# A nanobody against a DUF4327 family protein, one swap at a time

A single tryptophan stands in the patch of target surface that this nanobody was modelled against. It lies on a short strand, with acidic residues close by in sequence and two phenylalanines elsewhere in the patch. The target is a DUF4327 family protein from Oscillatoriales, and the binder is a nanobody of 121 residues. Every structure and every binding result described here was computed; none was measured in a laboratory.

Target sequence: MTQQVIHPMVKMQRQVRSLVESNLIKPSDSLWKIALLYGDEWPHWKKELLEFGFTTQDPISDLLAVEAWEEE

Starting binder sequence: QVQLQESGGGLVQPGGSLRLSCAASGRISDANANSWFRQAPGKEREFVATAGFNTPREFYADSVQGRFTVSRDNAKNTVYLQMNSLKPEDTAVYYCAIRGFDNGRRLKMYWGQGTQVTVSS

Backbone model:
Amino acid sequence: MTQQVIHPMVKMQRQVRSLVESNLIKPSDSLWKIALLYGDEWPHWKKELLEFGFTTQDPISDLLAVEAWEEE
Amino acid sequence: QVQLQESGGGLVQPGGSLRLSCAASGRISDANANSWFRQAPGKEREFVATAGFNTPREFYADSVQGRFTVSRDNAKNTVYLQMNSLKPEDTAVYYCAIRGFDNGRRLKMYWGQGTQVTVSS
């Protein structure tokens, strides 16, 4: 079966939302806090965040508020 | 709907300075970040700096920290990038971008056409 391609930021949102729902991080925490999730992959995901205008100082709630992502 | 126009690029010697401007026209719903990116030939586009629309927030890539300053004039709907102590590795096309939201709260990045900065002796 062919899997549908999911926008990379939706994948990140889902992972981060799961951590918030599990009370492991808070919506008010800075996006810096998710760096620990990604380890060696953090430089890649930091770059993705910056491409969409998020900084690591922005709250997690800003990332989670996005309901849809534009595809180029 | 939204038009972004960069200006101020050019040829400059190492150690020199340039000030880039990006004027926005049109209306962007819920815009909250105005950023600069750059792309050198054969390389991926990389982040340079972000200014907040309604906050004094400034954020910089490590490679430009201390040399570049981003600022925004909300009355003119214009973001600036003051580039000091320029190095050959700063050579790139510089793009202005605004993060806003489209219909139905879709996040959208609006991009300018770019302005060339060349640092060469």
């Amino acid at each position: 079966m062919t899997q549908q391609v999911i926008h990379p930021m939706v994948k990140m949102q889902r992972q981060v939302r799961s951590l918030v729902e599990s009370n492991l991080i808070k919506p008010s925490d800075s996006l810096w806090k998710i760096a620990l999730l990604y380890g060696d992959e953090w430089p890649h995901w930091k770059k993705e965040l910056l491409e969409f205008g998020f900084t690591t100082q922005d709250p997690i709630s800003d990332l989670l508020a996005v309901e849809a992502w534009e595809e180029e | 709907q939204v038009q972004l126009q960069e200006s101020g690029g050019g040829l400059v010697q190492p150690g020199g300075s340039l000030r880039l401007s990006c004027a926005a026209s049109g209306r962007i719903s819920d815009a909250n970040a105005n950023s600069w990116f750059r792309q050198a030939p054969g390389k991926e586009r990389e982040f340079v700096a972000t200014a907040g629309f309604n906050t004094p927030r400034e954020f910089y890539a490590d490679s430009v920290q201390g040399r570049f300053t981003v600022s925004r004039d909300n009355a003119k709907n214009t973001v600036y990038l003051q580039m000091n102590s320029l190095k050959p590795e700063d050579t790139a096309v510089y793009y202005c971008a605004i993060r806003g939201f489209d219909n139905g709260r879709r996040l959208k990045m609006y991009w300018g056409q770019g302005t060339q900065v060349t640092v060469s002796s």

Both chains are numbered sequentially, so binder positions may differ from standard antibody numbering.

The tryptophan is the target's W69. In the starting model, the binder's L107, in the third loop (CDR3), packed against it and against the target's F52, F54 and V66. Around that greasy center, charges were paired. The binder's K108 faced the target's E70, R57 in CDR2 faced D58, and the framework residues R45 and E44 faced E51 and K47. Each trial below changed the running best, and a swap was kept only if it was predicted to improve binding.

## Trial 1: G104A

This swap put alanine in place of the binder's G104, in CDR3. Computed binding went down, and the running best stayed as it was. G104 had made no steady contact with the target, and the variant gave no reliable pose, so the contacts do not explain the drop. Alanine added only a small, uncharged side chain.

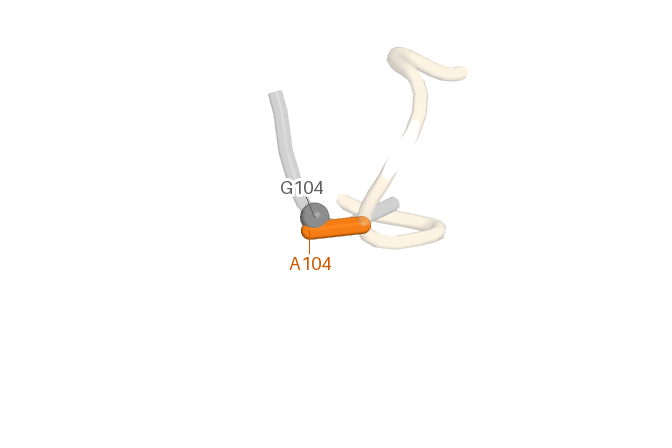
G104A in close-up, old side chain gray and new one orange, with no target residue close enough to be drawn. Each close-up shows one of several predicted models, with close polar atoms joined by dashes; only those that persist from model to model count as bonds in the text.

## Trial 2: S35R

Here the binder's S35, in CDR1, became arginine. Predicted affinity was lower, so the swap was dropped. The small serine had sat at the edge of contact with the target's G53. No trustworthy pose came back for R35, which leaves its new contacts unknown. A plausible reason is size: arginine is much larger than serine, and it also brings a charge.

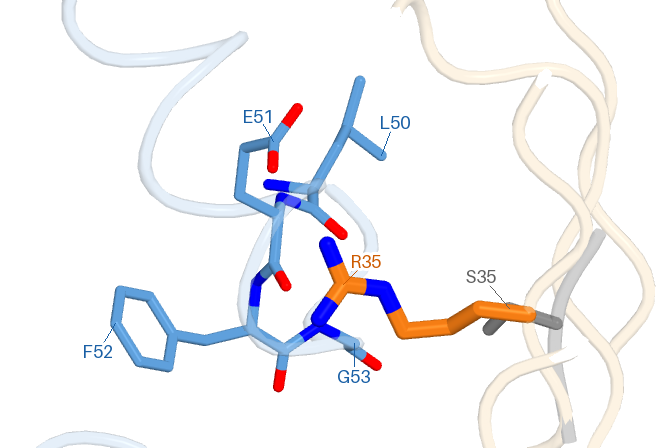
S35R laid onto the earlier design's pose, near the target's L50, E51, F52 and G53.

## Trial 3: R57S

The swap replaced the binder's R57, in CDR2, with serine. It was expected to hurt binding, and the running best did not change. R57 had formed a salt bridge with the target's D58, in a loop. Serine carries no charge and could not keep that pairing, which may account for the loss, although the variant's own pose was too uncertain to read.

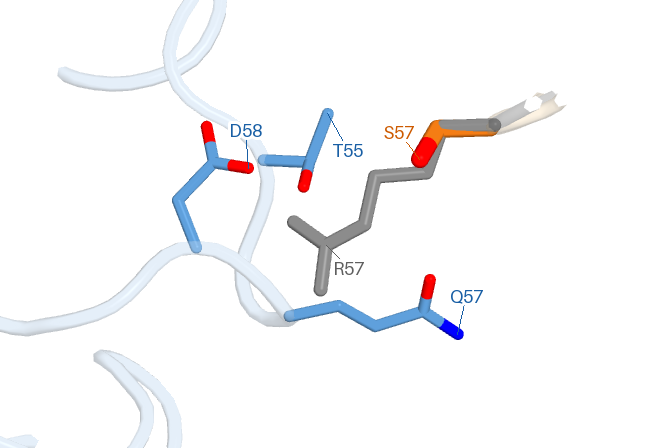
R57S laid onto the earlier design's pose, with the target's T55, Q57 and D58.

## Trial 4: R106Y

In this trial the binder's R106, in CDR3, became tyrosine. Computed binding fell, and the arginine was retained. R106 had lain against A68 and E70 on the target's strand. Tyrosine is aromatic and uncharged, so losing a positive charge beside acidic E70 is one likely cause. The model did not settle on a dependable pose that could test this.

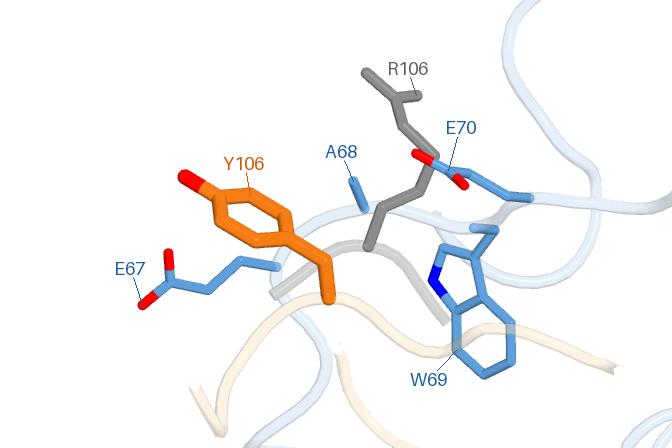
R106Y beside the target's E67, A68, W69 and E70.

## Trial 5: G100T

Threonine took the place of the binder's G100, in CDR3. Predicted affinity was much higher, and G100T was carried forward in the new running best.

Neither G100 nor T100 touched the target steadily, so the gain did not come from a direct contact. The changes appeared nearby. The side chain of R99 gained a hydrogen bond to the backbone of the target's F52, while R105 and M109 gained backbone-to-backbone hydrogen bonds with A68 and E70. In exchange, the R57 salt bridge with D58 disappeared from the model, as did R99's packing on F54. Threonine is bulkier and less flexible than glycine, so it may have helped to steady the loop, but that is an inference.

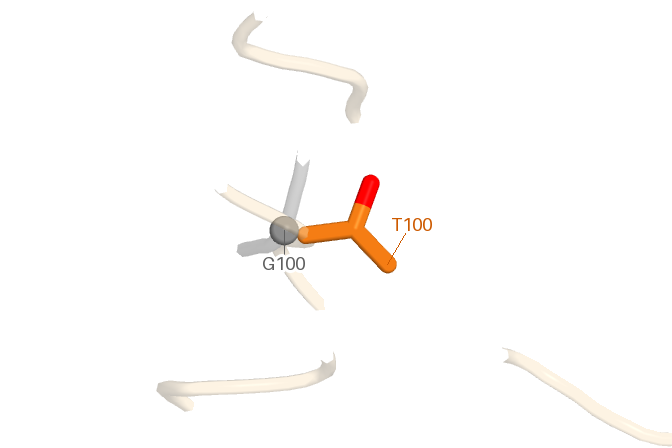
G100T in CDR3, with no target residue close enough to be drawn.

## Trial 6: M109R

Next, the binder's M109, in CDR3, was changed to arginine. Computed binding dropped sharply, and methionine stayed. M109 had packed its greasy side chain on the target's F52 while its backbone hydrogen-bonded with E70 and E72. The variant's pose was not reliable enough to show what replaced these contacts. A charged side chain probably suits aromatic F52 less well than an uncharged, greasy one.

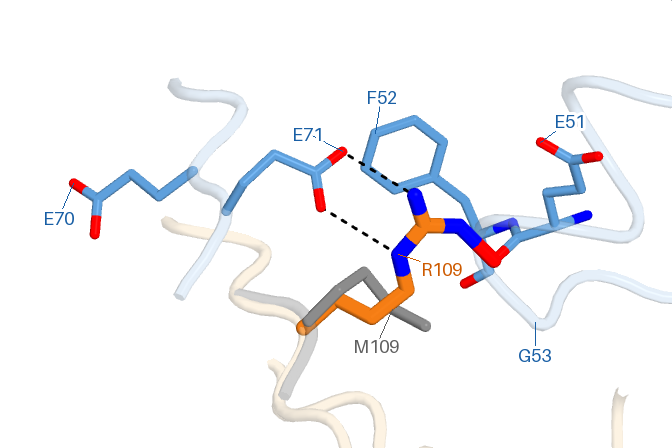
M109R near the target's E51, F52, G53, E70 and E71.

## Trial 7: K108N

Asparagine replaced the binder's K108, in CDR3. The change was expected to hurt badly, and it was not kept. K108 had lain along the target's E70 and E72, with a salt bridge to E72. Asparagine is polar but neutral, so the lost positive charge in an acidic corner is a reasonable explanation. Again, the variant lacked a pose that could be trusted.

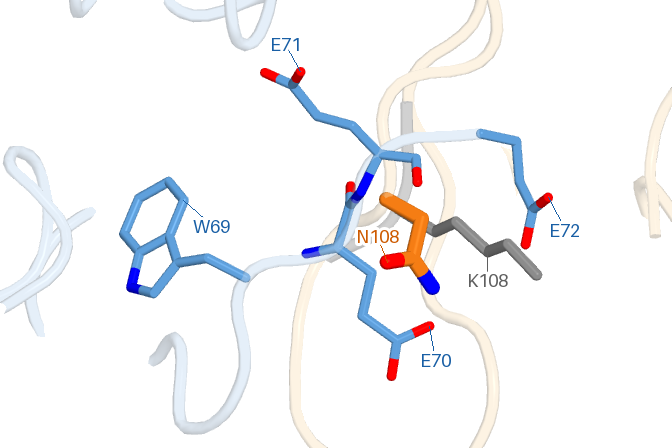
K108N laid onto the earlier design's pose, with the target's W69, E70, E71 and E72.

## Trial 8: T50Y

This swap turned the binder's T50, in CDR2, into tyrosine. Predicted affinity was far lower, and the running best held.

The contacts alone would have suggested otherwise. T50 had packed on the target's T55; Y50 packed on both T55 and G53, and the R57 salt bridge with D58 returned. Tyrosine's greater bulk may have carried a cost that the contacts do not reveal.

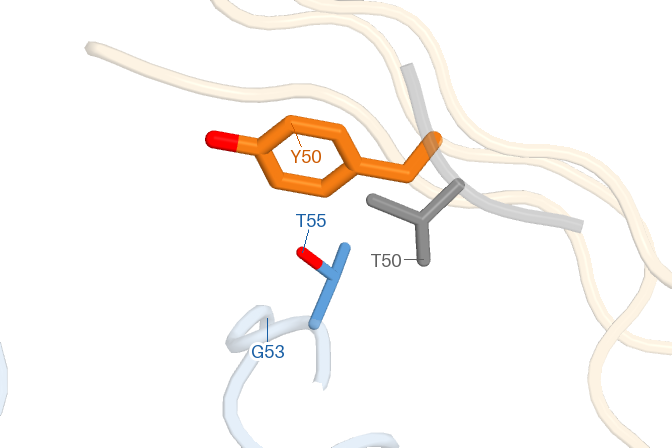
T50Y against the target's G53 and T55.

## Trial 9: S35T

The binder's S35 was swapped for threonine. Computed binding fell steeply, and serine remained. Residue 35 sat at the margin of L50 and G53 both before and after. Elsewhere, T50 lost its packing on T55, while R57 regained its salt bridge with D58. Threonine is only slightly larger than serine, so there may be little spare room here, though the contacts do not prove it.

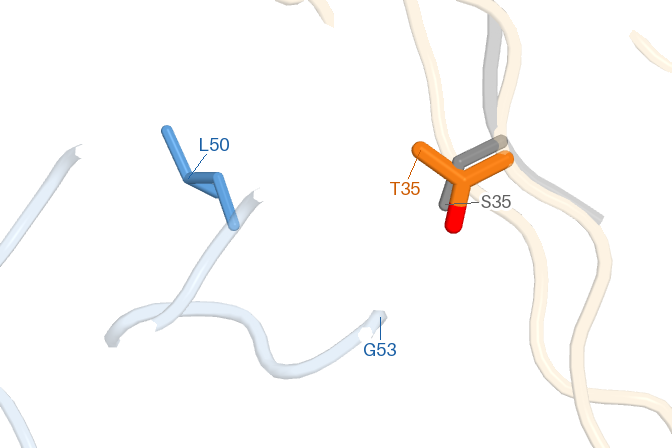
S35T near the target's L50 and G53.

## Trial 10: G104R

Arginine was placed at the binder's G104. Computed binding went up, and G104R joined G100T in the running best.

G104 had only grazed the target's A65 and E67, and R104 still made no more than light contact with E67. The R57 salt bridge with D58 also reappeared. A positive charge near acidic E67 is a sensible explanation, and one that the uncharged alanine of G104A could not have supplied. That earlier swap, however, was tried before G100T was in place.

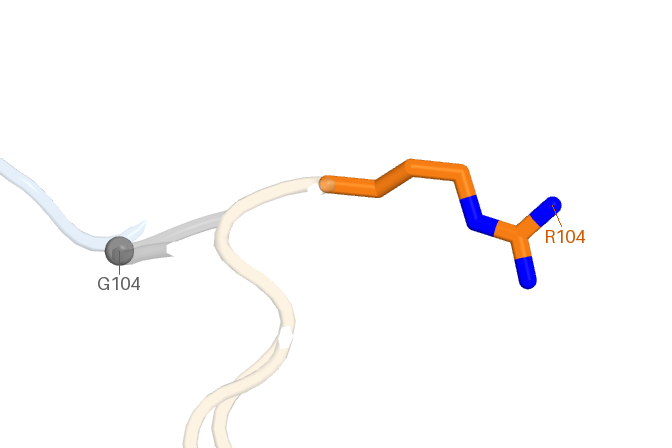
G104R, with the old binder laid onto the new pose and no target residue close enough to be drawn.

## Trial 11: M109R

Arginine was tried again at M109, now alongside T100 and R104. It was expected to hurt severely, and methionine was kept.

This time the pose could be read. R109 packed on the target's E51 and F52, formed salt bridges with E51 and E71, hydrogen-bonded to the backbone of E51, and made backbone hydrogen bonds with E70 and E72. T50 lost its packing on T55. The added contacts do not explain so large a loss; the likeliest reason is still that a charge fits poorly against F52.

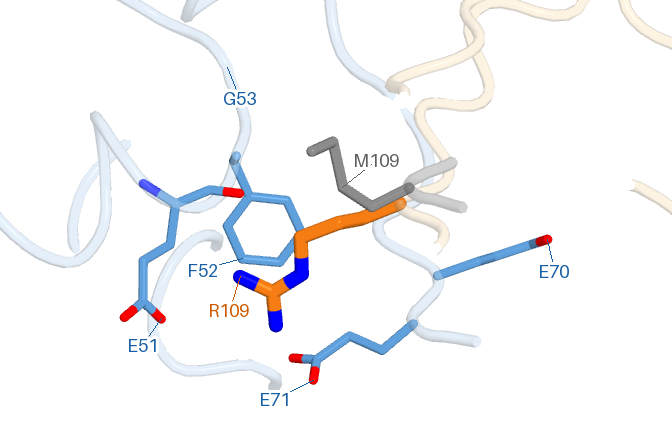
M109R with the target's E51, F52, G53, E70 and E71.

## Trial 12: K108N

K108N was repeated on the newer running best. Predicted affinity was again much lower, and lysine stayed. Both K108 and N108 packed on the target's E70, so the listed contact was unchanged. What differed was charge: asparagine offers none to the acidic E70, which probably mattered more than the touching surface.

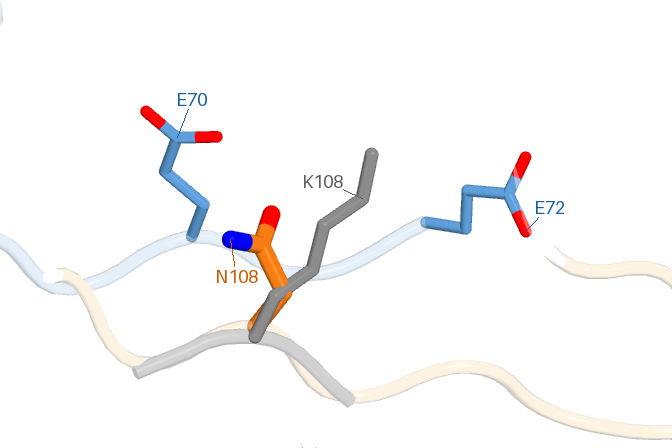
K108N with the target's E70 and E72.

## Trial 13: R105G

The binder's R105, in CDR3, became glycine. Computed binding collapsed, and the arginine was retained. R105 had made a salt bridge with the target's E67, packed on A65 and E67, and hydrogen-bonded to the backbone of A65. G105 kept only the backbone hydrogen bonds with E67 and A68. Losing the charged side chain is the natural explanation.

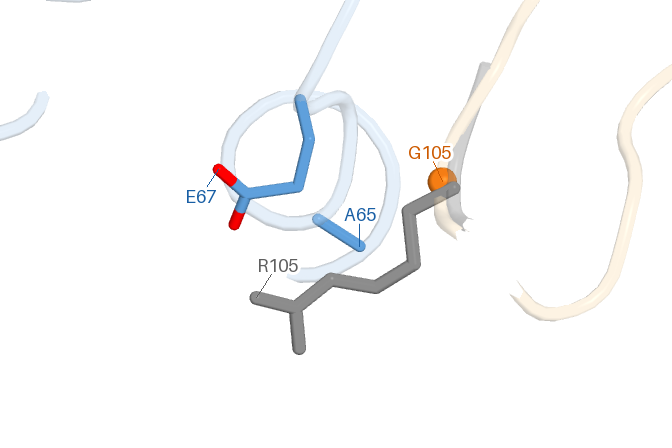
R105G with the target's A65 and E67.

## Trial 14: A33V

Valine replaced the binder's A33, in CDR1. Predicted affinity was lower, and alanine stayed. A33 had scarcely met the target's G53, whereas V33 packed on it. Meanwhile, R99 lost its hydrogen bond to the backbone of F52, and L107 lost its packing on F52. The larger side chain may have disturbed these neighbors.

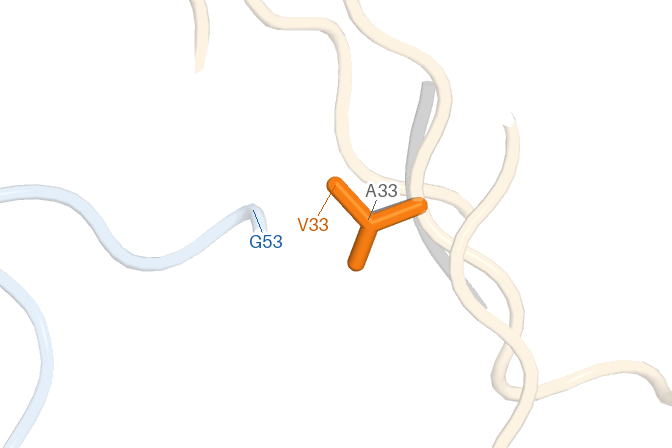
A33V beside the target's G53.

## Trial 15: K108Y

Here tyrosine was put at K108. Computed binding was sharply down, so lysine was kept. Y108 still packed on the target's E70, just as lysine had. Like asparagine, tyrosine lacks lysine's positive charge, and its aromatic ring did not make up for that in the prediction.

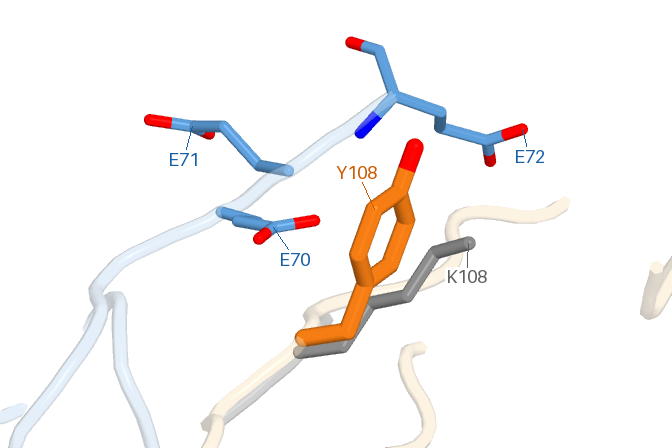
K108Y near the target's E70, E71 and E72.

## Trial 16: T50Y

T50Y was tried once more, now with R104 present. It was expected to hurt greatly, and threonine remained. T50 and Y50 both packed on the target's T55, so the contacts again leave the drop unexplained. Tyrosine's size remains the simplest suspect.

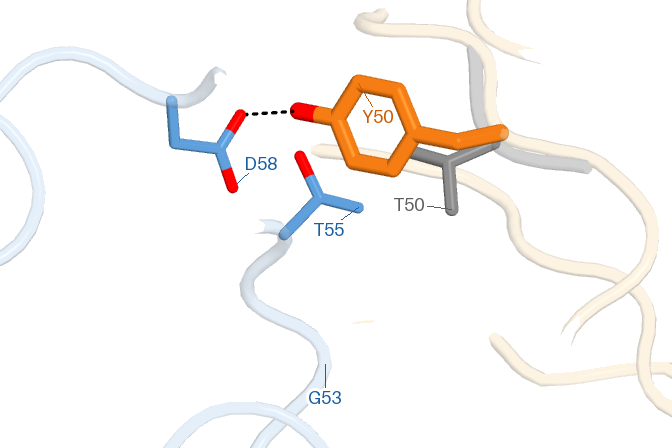
T50Y, with the old binder laid onto the new pose, near the target's G53, T55 and D58.

## The final design

The overall best was the starting binder with G100T and G104R. Its predicted affinity was far higher than the starting design's, and its modelled interface was confident.

Final binder sequence: QVQLQESGGGLVQPGGSLRLSCAASGRISDANANSWFRQAPGKEREFVATAGFNTPREFYADSVQGRFTVSRDNAKNTVYLQMNSLKPEDTAVYYCAIRTFDNRRRLKMYWGQGTQVTVSS

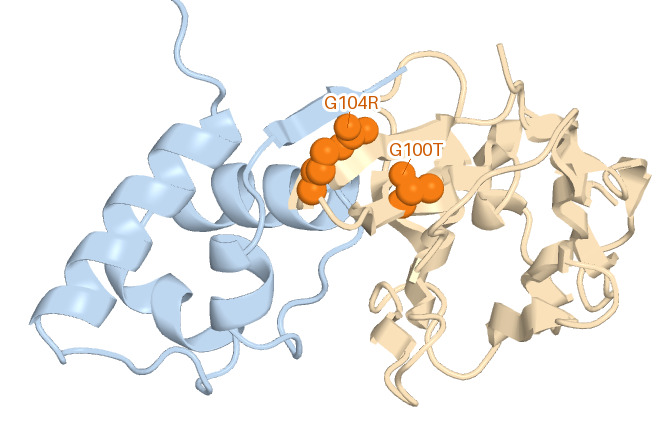
The whole final complex, target pale blue and binder pale orange, with the side chains that differ from the start as orange spheres.

## What this target wants from a binder

The predictions favor a CDR3 that combines a greasy core with positive charge around it. L107 covers the target's F52, F54, V66 and W69, though no swap tested it. At 109, an uncharged, greasy side chain is favored against F52: arginine failed twice, even when modelled with new salt bridges.

The acidic rim favors positive side chains. Lysine at 108 outdid asparagine and tyrosine near E70, and arginine at 105 suited E67 better than glycine did. Arginine also appears preferable at 106, on thinner evidence. At 104, arginine helped while alanine hurt, but the two were tried in different backgrounds. Arginine at 57 is favored opposite D58, yet that salt bridge came and went without tracking the outcome.

Threonine at 100 seems to act through the loop, not by touching the target. Where CDR1 and CDR2 approach L50, G53 and T55, small residues are favored: alanine at 33, serine at 35 and threonine at 50. Avoid extra bulk there, avoid charge against F52, and avoid neutralizing the positive side chains that face the acidic rim. More contacts alone did not predict a better design.